# Side-chain changes in a minibinder against a bacterial PaaI family thioesterase

The surface that the binder covered on this bacterial PaaI family thioesterase comprised a helical face and the β-strand beside it. The 63-residue minibinder paired its second strand with the target's strand and laid its two helices against the neighbouring surface. All structures and effects on binding described here were inferred by computation, not observed experimentally.

Target sequence: MQQAVGTGLREFFEILDPIGTVHGGYAATLLDSACGCAVHSKLSGRQTYTTLELKVAYLKAITADTGLLRVEGNVQQVGRRAAFAEAEIKDARGRILARETSTLLVMDRPEPGSPGKQPATARLG

Starting binder sequence: SLNPPGMIDVEIDLKAGRVIIDASEAGKKELRRLRRQGYSDAEVAQQLRDALFRQFMKALAAN

In silico complex, binder last:
């Protein structure tokens, strides 16, 4: 959710928006993609999803020196209308750097021929 | 481009409902390069999401 305010916009987003830094935005994108992909792998071709809510915990800084990031996304549950997933980012030594829990809405896929794009953009972040 | 060979790898365990994403150091360097070229944070994030989705779909098709 974006809040637009006058001259303080950049500083405000850095405080309130975890994507306001390169490290936070990169981590959130990886975590959200892992959750969405894990859920996608359990759905039929007639289903799609969108993220309803997520929580990200940043446990250790991710910097230029962190090296390889391994992101694991796991489905916790896939129900008829809701799915639950979680994800973690670890470094090469197995230390947990960040994690996410996510609630997703599961829906029937819209009719073929919908204009321009698949519903998939929401499922990846 | 965020998807040169070896930059992002995706593995899927369909039975477990588990996805593993390996994001190499080269991926972080590419993100920084894009920012130096003037791409916004939102544009860089979108390129990363697109690259991840492409690798996920490749991994899914291989299963």
């Amino acid at each position: 959710m974006q809040q637009a305010v006058g001259t303080g916009l950049r500083e405000f987003f850095e405080i309130l928006d975890p994507i306001g830094t390169v490290h936070g935005g990169y981590a959130a994108t990886l975590l959200d993609s892992a959750c969405g992909c894990a859920v996608h792998s359990k759905l039929s071709g007639r289903q799609t999803y969108t993220t309803l809510e997520l929580k990200v915990a940043y446990l250790k800084a991710i910097t230029a020196d962190t090296g390889l990031l391994r992101v694991e996304g796991n489905v916790q549950q896939v129900g008829r209308r809701a799915a639950f997933a979680e994800a973690e980012i670890k470094d090469a030594r197995g230390r947990i750097l960040a994690r996410e829990t996510s609630t997703l809405l599961v829906m029937d896929r819209p009719e073929p021929g919908s204009p321009g794009k698949q519903p998939a953009t929401a499922r990846l972040g | 481009s965020l998807n040169p060979p070896g930059m992002i790898d995706v593995e899927i365990d369909l039975k477990a409902g588990r996805v593993i994403i390996d994001a190499s150091e080269a991926g972080k360097k590419e993100l920084r390069r894009l920012r130096r070229q003037g791409y916004s944070d939102a544009e860089v994030a979108q390129q990363l999401r697109d690259a991840l989705f492409r690798q996920f779909m490749k991994a899914l098709a291989a299963n």

Each mutant was made from, and compared with, the best design so far, called the template. Residues belong to the binder unless marked as the target's.

## Leu35

In the mutant with leucine in place of Arg35, predicted binding was about as strong as in the starting design, which remained the template. Neither side chain made steady contact with the target from this position in the first helix, which probably explains the indifference.

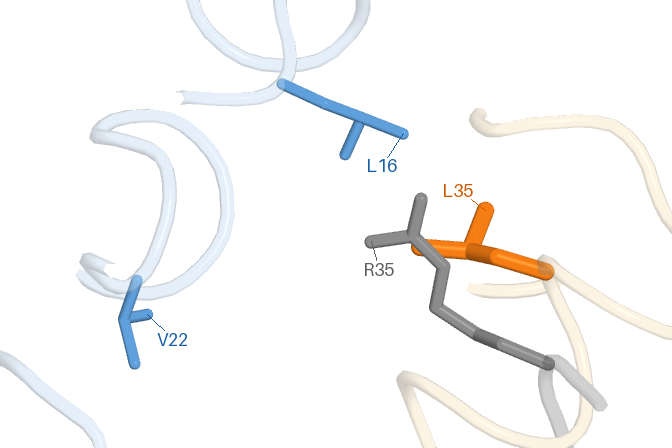
Leucine (orange) in place of Arg35 (gray), with target Leu16 and Val22 (blue). Here and below, any dashes link polar atoms that lie close in one sampled model; the text goes by what most predictions agree on, which may be fewer bonds.

## Phe52 and Ala60

In simulations of the complex, the mutant with phenylalanine in place of Leu52 and alanine in place of Leu60 was predicted to bind far less favorably than the template. Leu52 had rested against target Leu30 and Ser33, whereas Leu60 had only grazed target His40. The mutant could not be placed reliably, leaving its contacts unknown, and both changes were dropped.

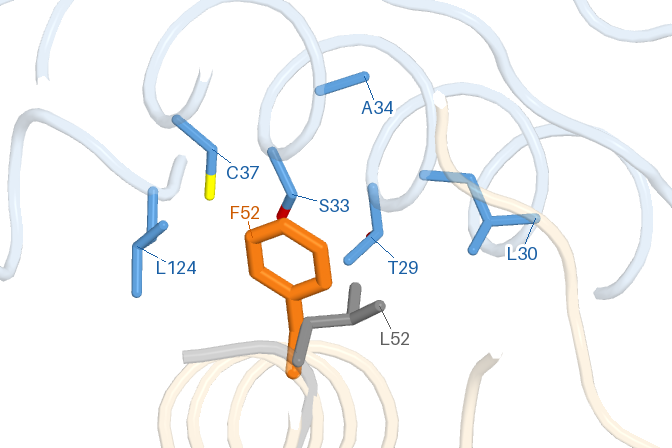
Phenylalanine in place of Leu52, overlaid on the template's pose near target Leu30, Ser33 and Cys37.

## Phe52

With phenylalanine in place of Leu52 as the sole change, the predicted interaction was again severely undermined. No dependable binding arrangement emerged, so this change was sufficient to do the damage without Ala60. The ring was probably too bulky for the space between the second helix and target Leu30 and Ser33.

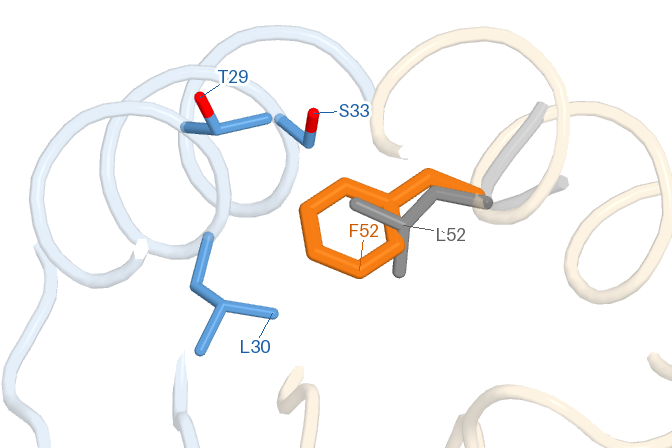
Phenylalanine in place of Leu52, overlaid on the template's pose beside target Thr29, Leu30 and Ser33.

## Ser28 and Met49

With serine in place of Lys28 and methionine in place of Arg49, computed binding was about as strong as in the template, which was retained. Ser28 lost the lysine's hydrogen bond to the backbone of target Thr63 and scarcely reached target Tyr26. Met49 kept contact with target Thr29 and added target Leu9, so gains may have offset losses.

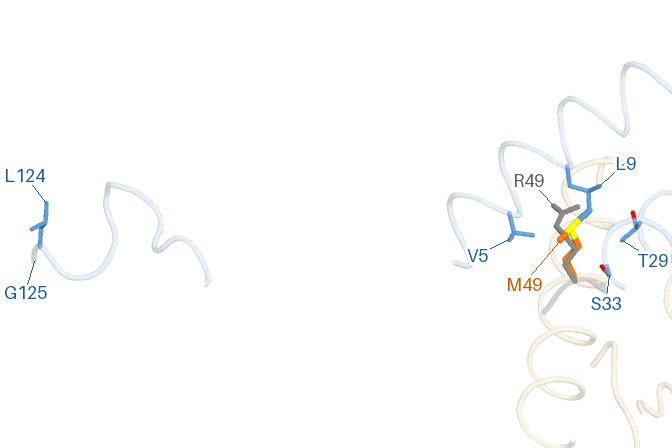
Methionine in place of Arg49, with target Leu9, Thr29 and Ser33.

## Ala49, Pro53 and Met60

The mutant with alanine in place of Arg49, proline in place of Phe53 and methionine in place of Leu60 was predicted to bind far less favorably than the template and was discarded. Arg49 had lain against target Thr29, and Phe53 against target Ala120 and Leu124, but the mutant's position was uncertain. Proline may have distorted the second helix, although its effect was not isolated.

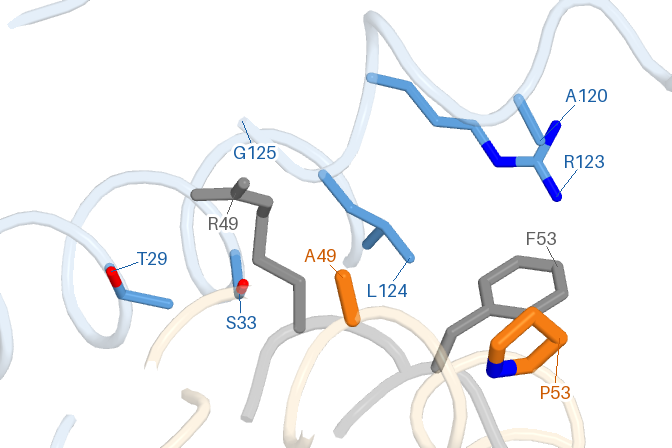
Alanine in place of Arg49 and proline in place of Phe53, overlaid on the template's pose near target Thr29, Ala120 and Leu124.

## Ile52

With isoleucine in place of Leu52, the predicted interaction was greatly reinforced, and this mutant became the template. Isoleucine met target Leu30 and Ser33 as leucine had, but the binder shifted and Phe53 came against target His40. Since the two side chains are isomers, shape was the likely cause: branching nearer the backbone may have seated the helix better.

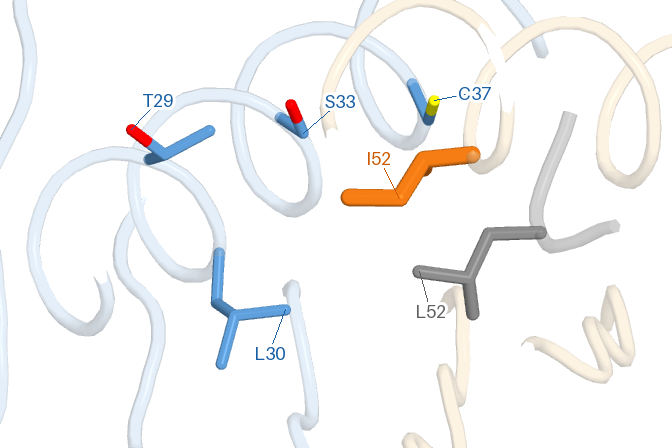
Isoleucine in place of Leu52, with target Thr29, Leu30, Ser33 and Cys37.

## Glu17

In the mutant with glutamate in place of Gly17, predicted binding was far weaker than in the template. Glutamate preserved the backbone pairing with target Val75 and formed a salt bridge with target Lys42. However, Leu14 and Lys15 lost their backbone hydrogen bonds to that lysine, and Ile20 parted from target Glu72. The new charge pair apparently cost more than it supplied, and glycine stayed.

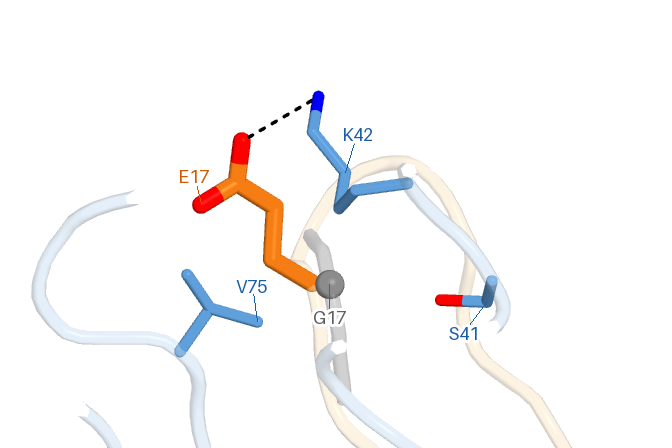
Glutamate in place of Gly17, with target Ser41, Lys42 and Val75.

## Pro14 and His41

In simulations, the mutant with proline in place of Leu14 and histidine in place of Asp41 was predicted to bind more favorably, and it became the template. Pro14 maintained the loop's contacts with target Ser41 and Lys42. Whereas Asp41 had merely brushed target Val22, His41 lay against target Leu16, His23 and Tyr26 and hydrogen-bonded to the tyrosine. The binder shifted, bringing its second strand against target Ser33 and Ala34 while Lys28, Leu31 and Leu48 left target Tyr26. A polar ring plausibly suits a tyrosine neighbour, but neither change was tested alone.

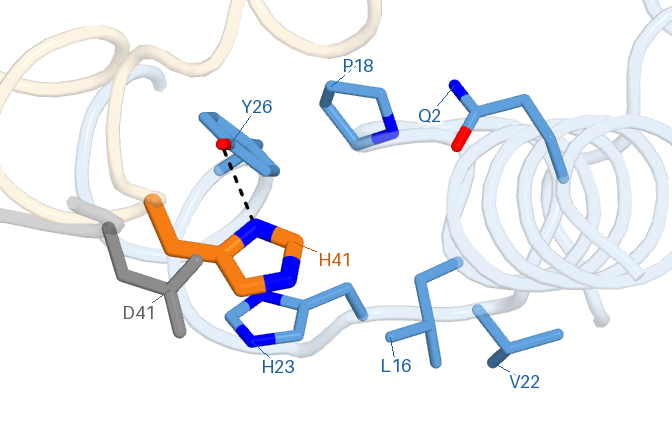
Histidine in place of Asp41, with target Leu16, Val22, His23 and Tyr26.

## Val56

With valine in place of Phe56, the modelled interaction was severely undermined. The phenyl ring had spanned target Cys37, His40 and Ser41, while valine reached only the cysteine. Val19, Ile21 and Asp22 also lost packing. New contacts from Ile12 and Met57 evidently did not compensate, suggesting that this position needed a large side chain.

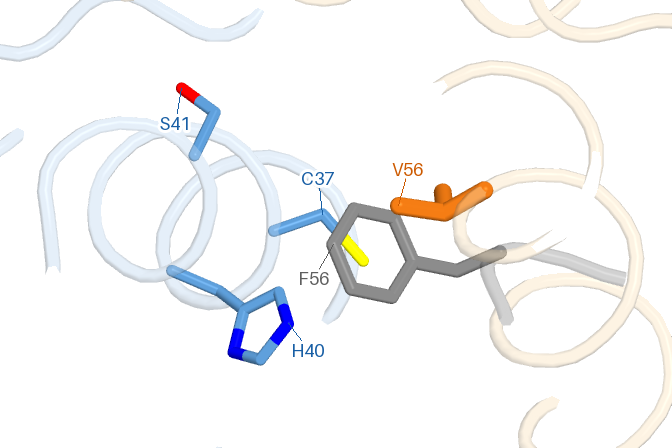
Valine in place of Phe56, with target Cys37, His40 and Ser41.

## Ile44 and Tyr56

In the mutant with isoleucine in place of Val44 and tyrosine in place of Phe56, predicted binding roughly equalled that of the template, and neither change was kept. Ile44 touched target Tyr26 as valine had. Tyr56 still covered target Cys37 and His40, adding hydrogen bonds to that histidine and the backbone of target Ser41, while Val19 and Phe53 lost some packing. Retaining a large ring probably explains the contrast with Val56.

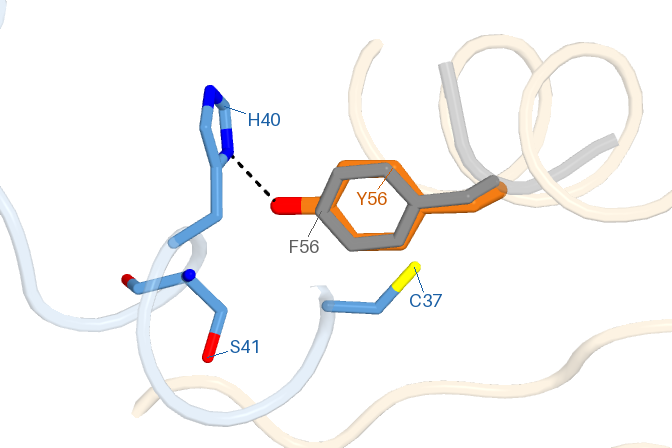
Tyrosine in place of Phe56, with target Cys37, His40 and Ser41.

## Val12, Leu23 and Met31

The mutant with valine in place of Ile12, leucine in place of Ala23 and methionine in place of Leu31 was predicted to bind more favorably, and all three changes entered the template. Leu23 kept the backbone pairing with target Leu69 and added side-chain packing against target Leu30 and Leu69. Met31 reached target Tyr26 and Val12 grazed target Ser41, where their predecessors had made no steady contact. Greater hydrophobic burial is a reasonable explanation, though the credit cannot be divided.

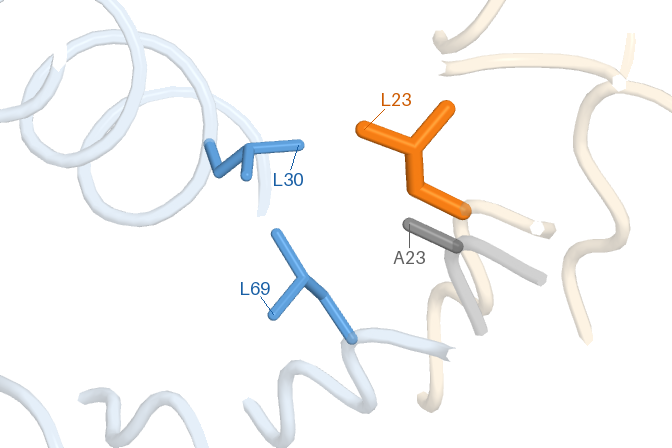
Leucine in place of Ala23, with target Leu30 and Leu69.

## His12, Tyr20 and Phe41

With histidine in place of Val12, tyrosine in place of Ile20 and phenylalanine in place of His41, the predicted interaction was undermined, and the template stood. His12 gained a hydrogen bond to target Ser41, and Tyr20 covered target Arg70 and Glu72 as isoleucine had. Phe41 stayed against target Tyr26 but lost the hydrogen bond to it, along with contact to target Val22. Lys15 also lost its bond to target Lys42. These losses may together have outweighed the gain.

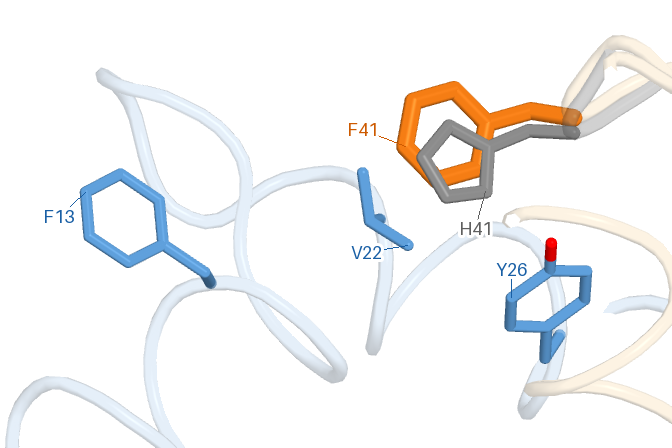
Phenylalanine in place of His41, with target Phe13, Val22 and Tyr26.

## Ala22

In the mutant with alanine in place of Asp22, computed binding was about as strong as in the unchanged template. Alanine gave up the salt bridge with target Arg70 and most of the contact with target Leu68. Either that bridge contributed little, or a new one between Arg49 and target Asp32 compensated.

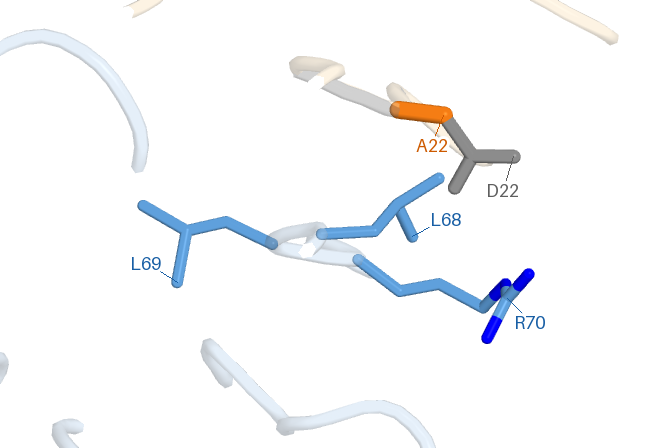
Alanine in place of Asp22, with target Leu68, Leu69 and Arg70.

## Leu35 in the later template

In simulations, the mutant with leucine in place of Arg35 was again predicted to bind about as favorably as its template and was not adopted. Arginine had skimmed target Tyr26, and leucine only skimmed target Pro18 and Tyr26, consistent with a position at the rim of the interface.

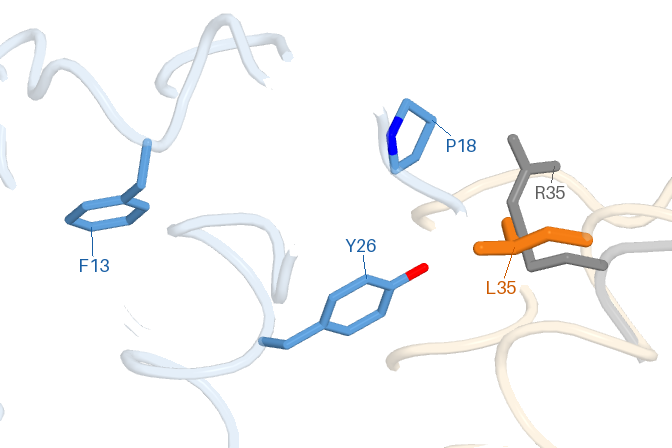
Leucine in place of Arg35, with target Phe13, Pro18 and Tyr26.

## Gln15, Trp21 and His56

With glutamine in place of Lys15, tryptophan in place of Ile21 and histidine in place of Phe56, the modelled interaction was greatly undermined. Gln15 preserved the backbone hydrogen bond to target Lys42. Ile21 had sat against target Ala34, whereas Trp21 also pressed on target Leu30, Ser33, Cys37 and Val71, and the binder shifted. His56 hydrogen-bonded to target His40 but no longer packed against it or target Ser41. Crowding at position 21, poorer coverage at 56, or both may have been responsible.

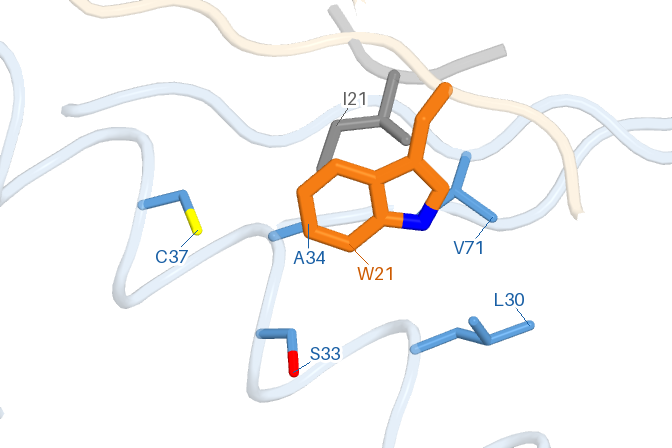
Tryptophan in place of Ile21, with target Leu30, Ser33, Ala34, Cys37 and Val71.

## Leu32, Lys49 and His53

In the mutant with leucine in place of Arg32, lysine in place of Arg49 and histidine in place of Phe53, predicted binding was about as strong as in the template, which was kept. Leu32 found new hydrophobic partners in target Phe12 and Ile15. Lys49 lost the hydrogen bond to target Thr29, and His53 lost contact with target His40. The lost contacts thus appeared either minor or replaceable.

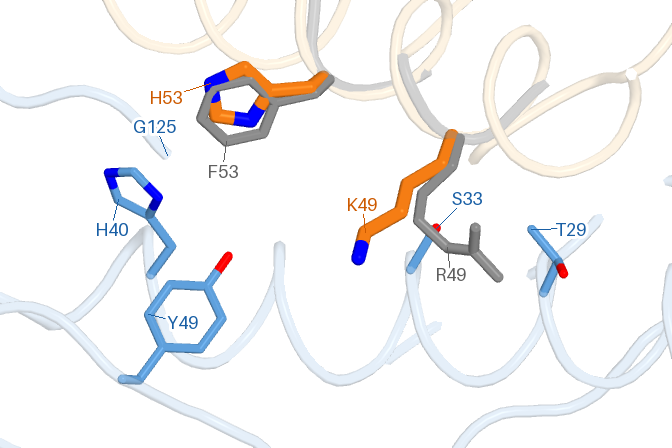
Lysine in place of Arg49 and histidine in place of Phe53, with target Thr29, Ser33, His40 and Gly125.

## Arg23, Leu28 and Lys35

The mutant with arginine in place of Leu23, leucine in place of Lys28 and lysine in place of Arg35 was predicted to bind less favorably than the template and was set aside. Arg23 exchanged packing against target Leu30 and Leu69 for a hydrogen bond to target Tyr26. Leu28 reached that tyrosine but lost the bond to the backbone of target Gly67, while Lys35 remained peripheral. His41 and Val44 both left the tyrosine. This rearrangement, or placing a charge beside the target's leucines, may account for the decline.

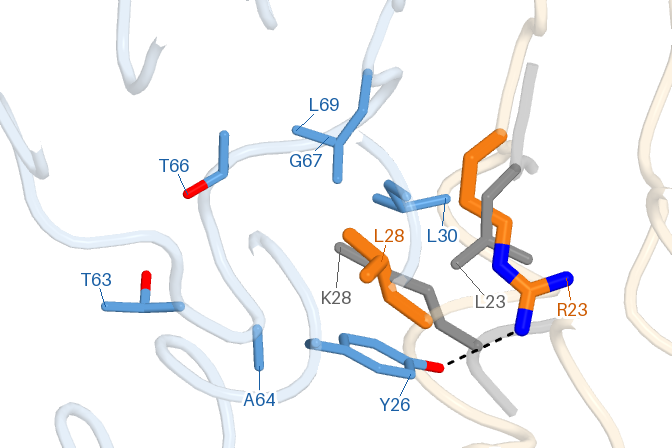
Arginine in place of Leu23 and leucine in place of Lys28, with target Tyr26, Leu30, Gly67 and Leu69.

## Phe52 and Leu53

With phenylalanine in place of Ile52 and leucine in place of Phe53, the predicted interaction was severely undermined. The original residues had contacted target Ser33 and His40, respectively, and the mutant had no trustworthy placement. Although Leu53 was not tested separately, the result agreed with both earlier Phe52 mutants.

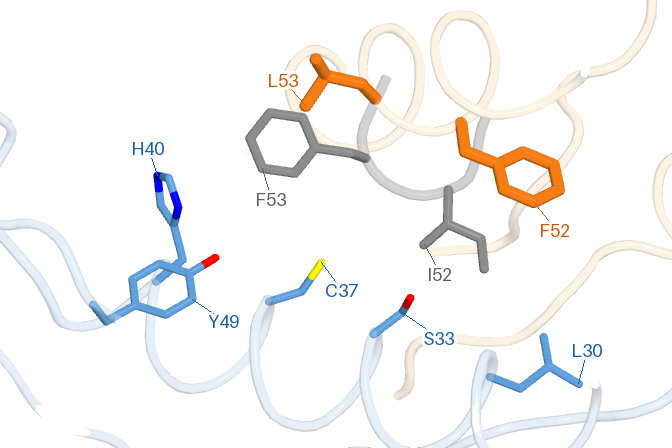
Phenylalanine in place of Ile52 and leucine in place of Phe53, overlaid on the template's pose near target Leu30, Ser33 and His40.

## Gln15, Leu41 and His48

In the mutant with glutamine in place of Lys15, leucine in place of His41 and histidine in place of Leu48, computed binding was far weaker than in the template. Gln15 again kept its backbone bond to target Lys42. Leu41 touched target Val22 but lost target Tyr26, while His48 left target Thr29 and Leu30 to hydrogen-bond with that tyrosine. Exchanging the polar and hydrophobic roles of these positions may have suited neither.

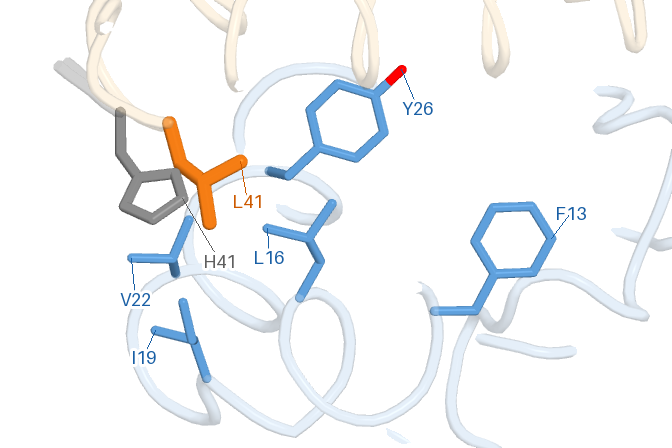
Leucine in place of His41, with target Leu16, Val22 and Tyr26.

## The highest-ranked design

The best design carried Val12, Pro14, Leu23, Met31, His41 and Ile52. Its predicted binding was far more favorable than that of the starting design, and its interface was modelled with confidence.

Final binder sequence: SLNPPGMIDVEVDPKAGRVIIDLSEAGKKEMRRLRRQGYSHAEVAQQLRDAIFRQFMKALAAN

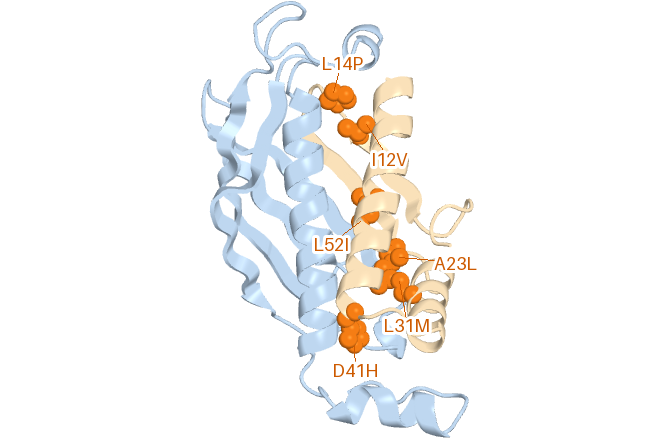
The final complex, with the target in pale blue, the binder in pale orange and side chains that differ from the start as orange spheres.

## What the predictions favored

The predictions favored a binder strand, spanning positions 17 to 23, paired through its backbone with target Val75, Gly73, Val71 and Leu69, and a preceding loop hydrogen-bonded to target Lys42. Single changes gave the firmest preferences: glycine at 17, isoleucine at 52 against target Ser33, and phenylalanine at 56 across target Cys37, His40 and Ser41.

Combined changes suggested a compact aliphatic residue at 21, hydrophobic side chains at 23 and 48 near target Leu30, and methionine at 31 with a hydrogen-bonding histidine at 41 beside target Tyr26. Tyrosine appeared acceptable at 56, and positions 22 and 35 tolerated losing their charge.

The predictions argued against phenylalanine at 52, valine at 56 and glutamate at 17 and, less certainly, against tryptophan at 21, arginine at 23 and proline within the second helix. Side-chain fit against the target's helical face appeared to matter more than added salt bridges or hydrogen bonds.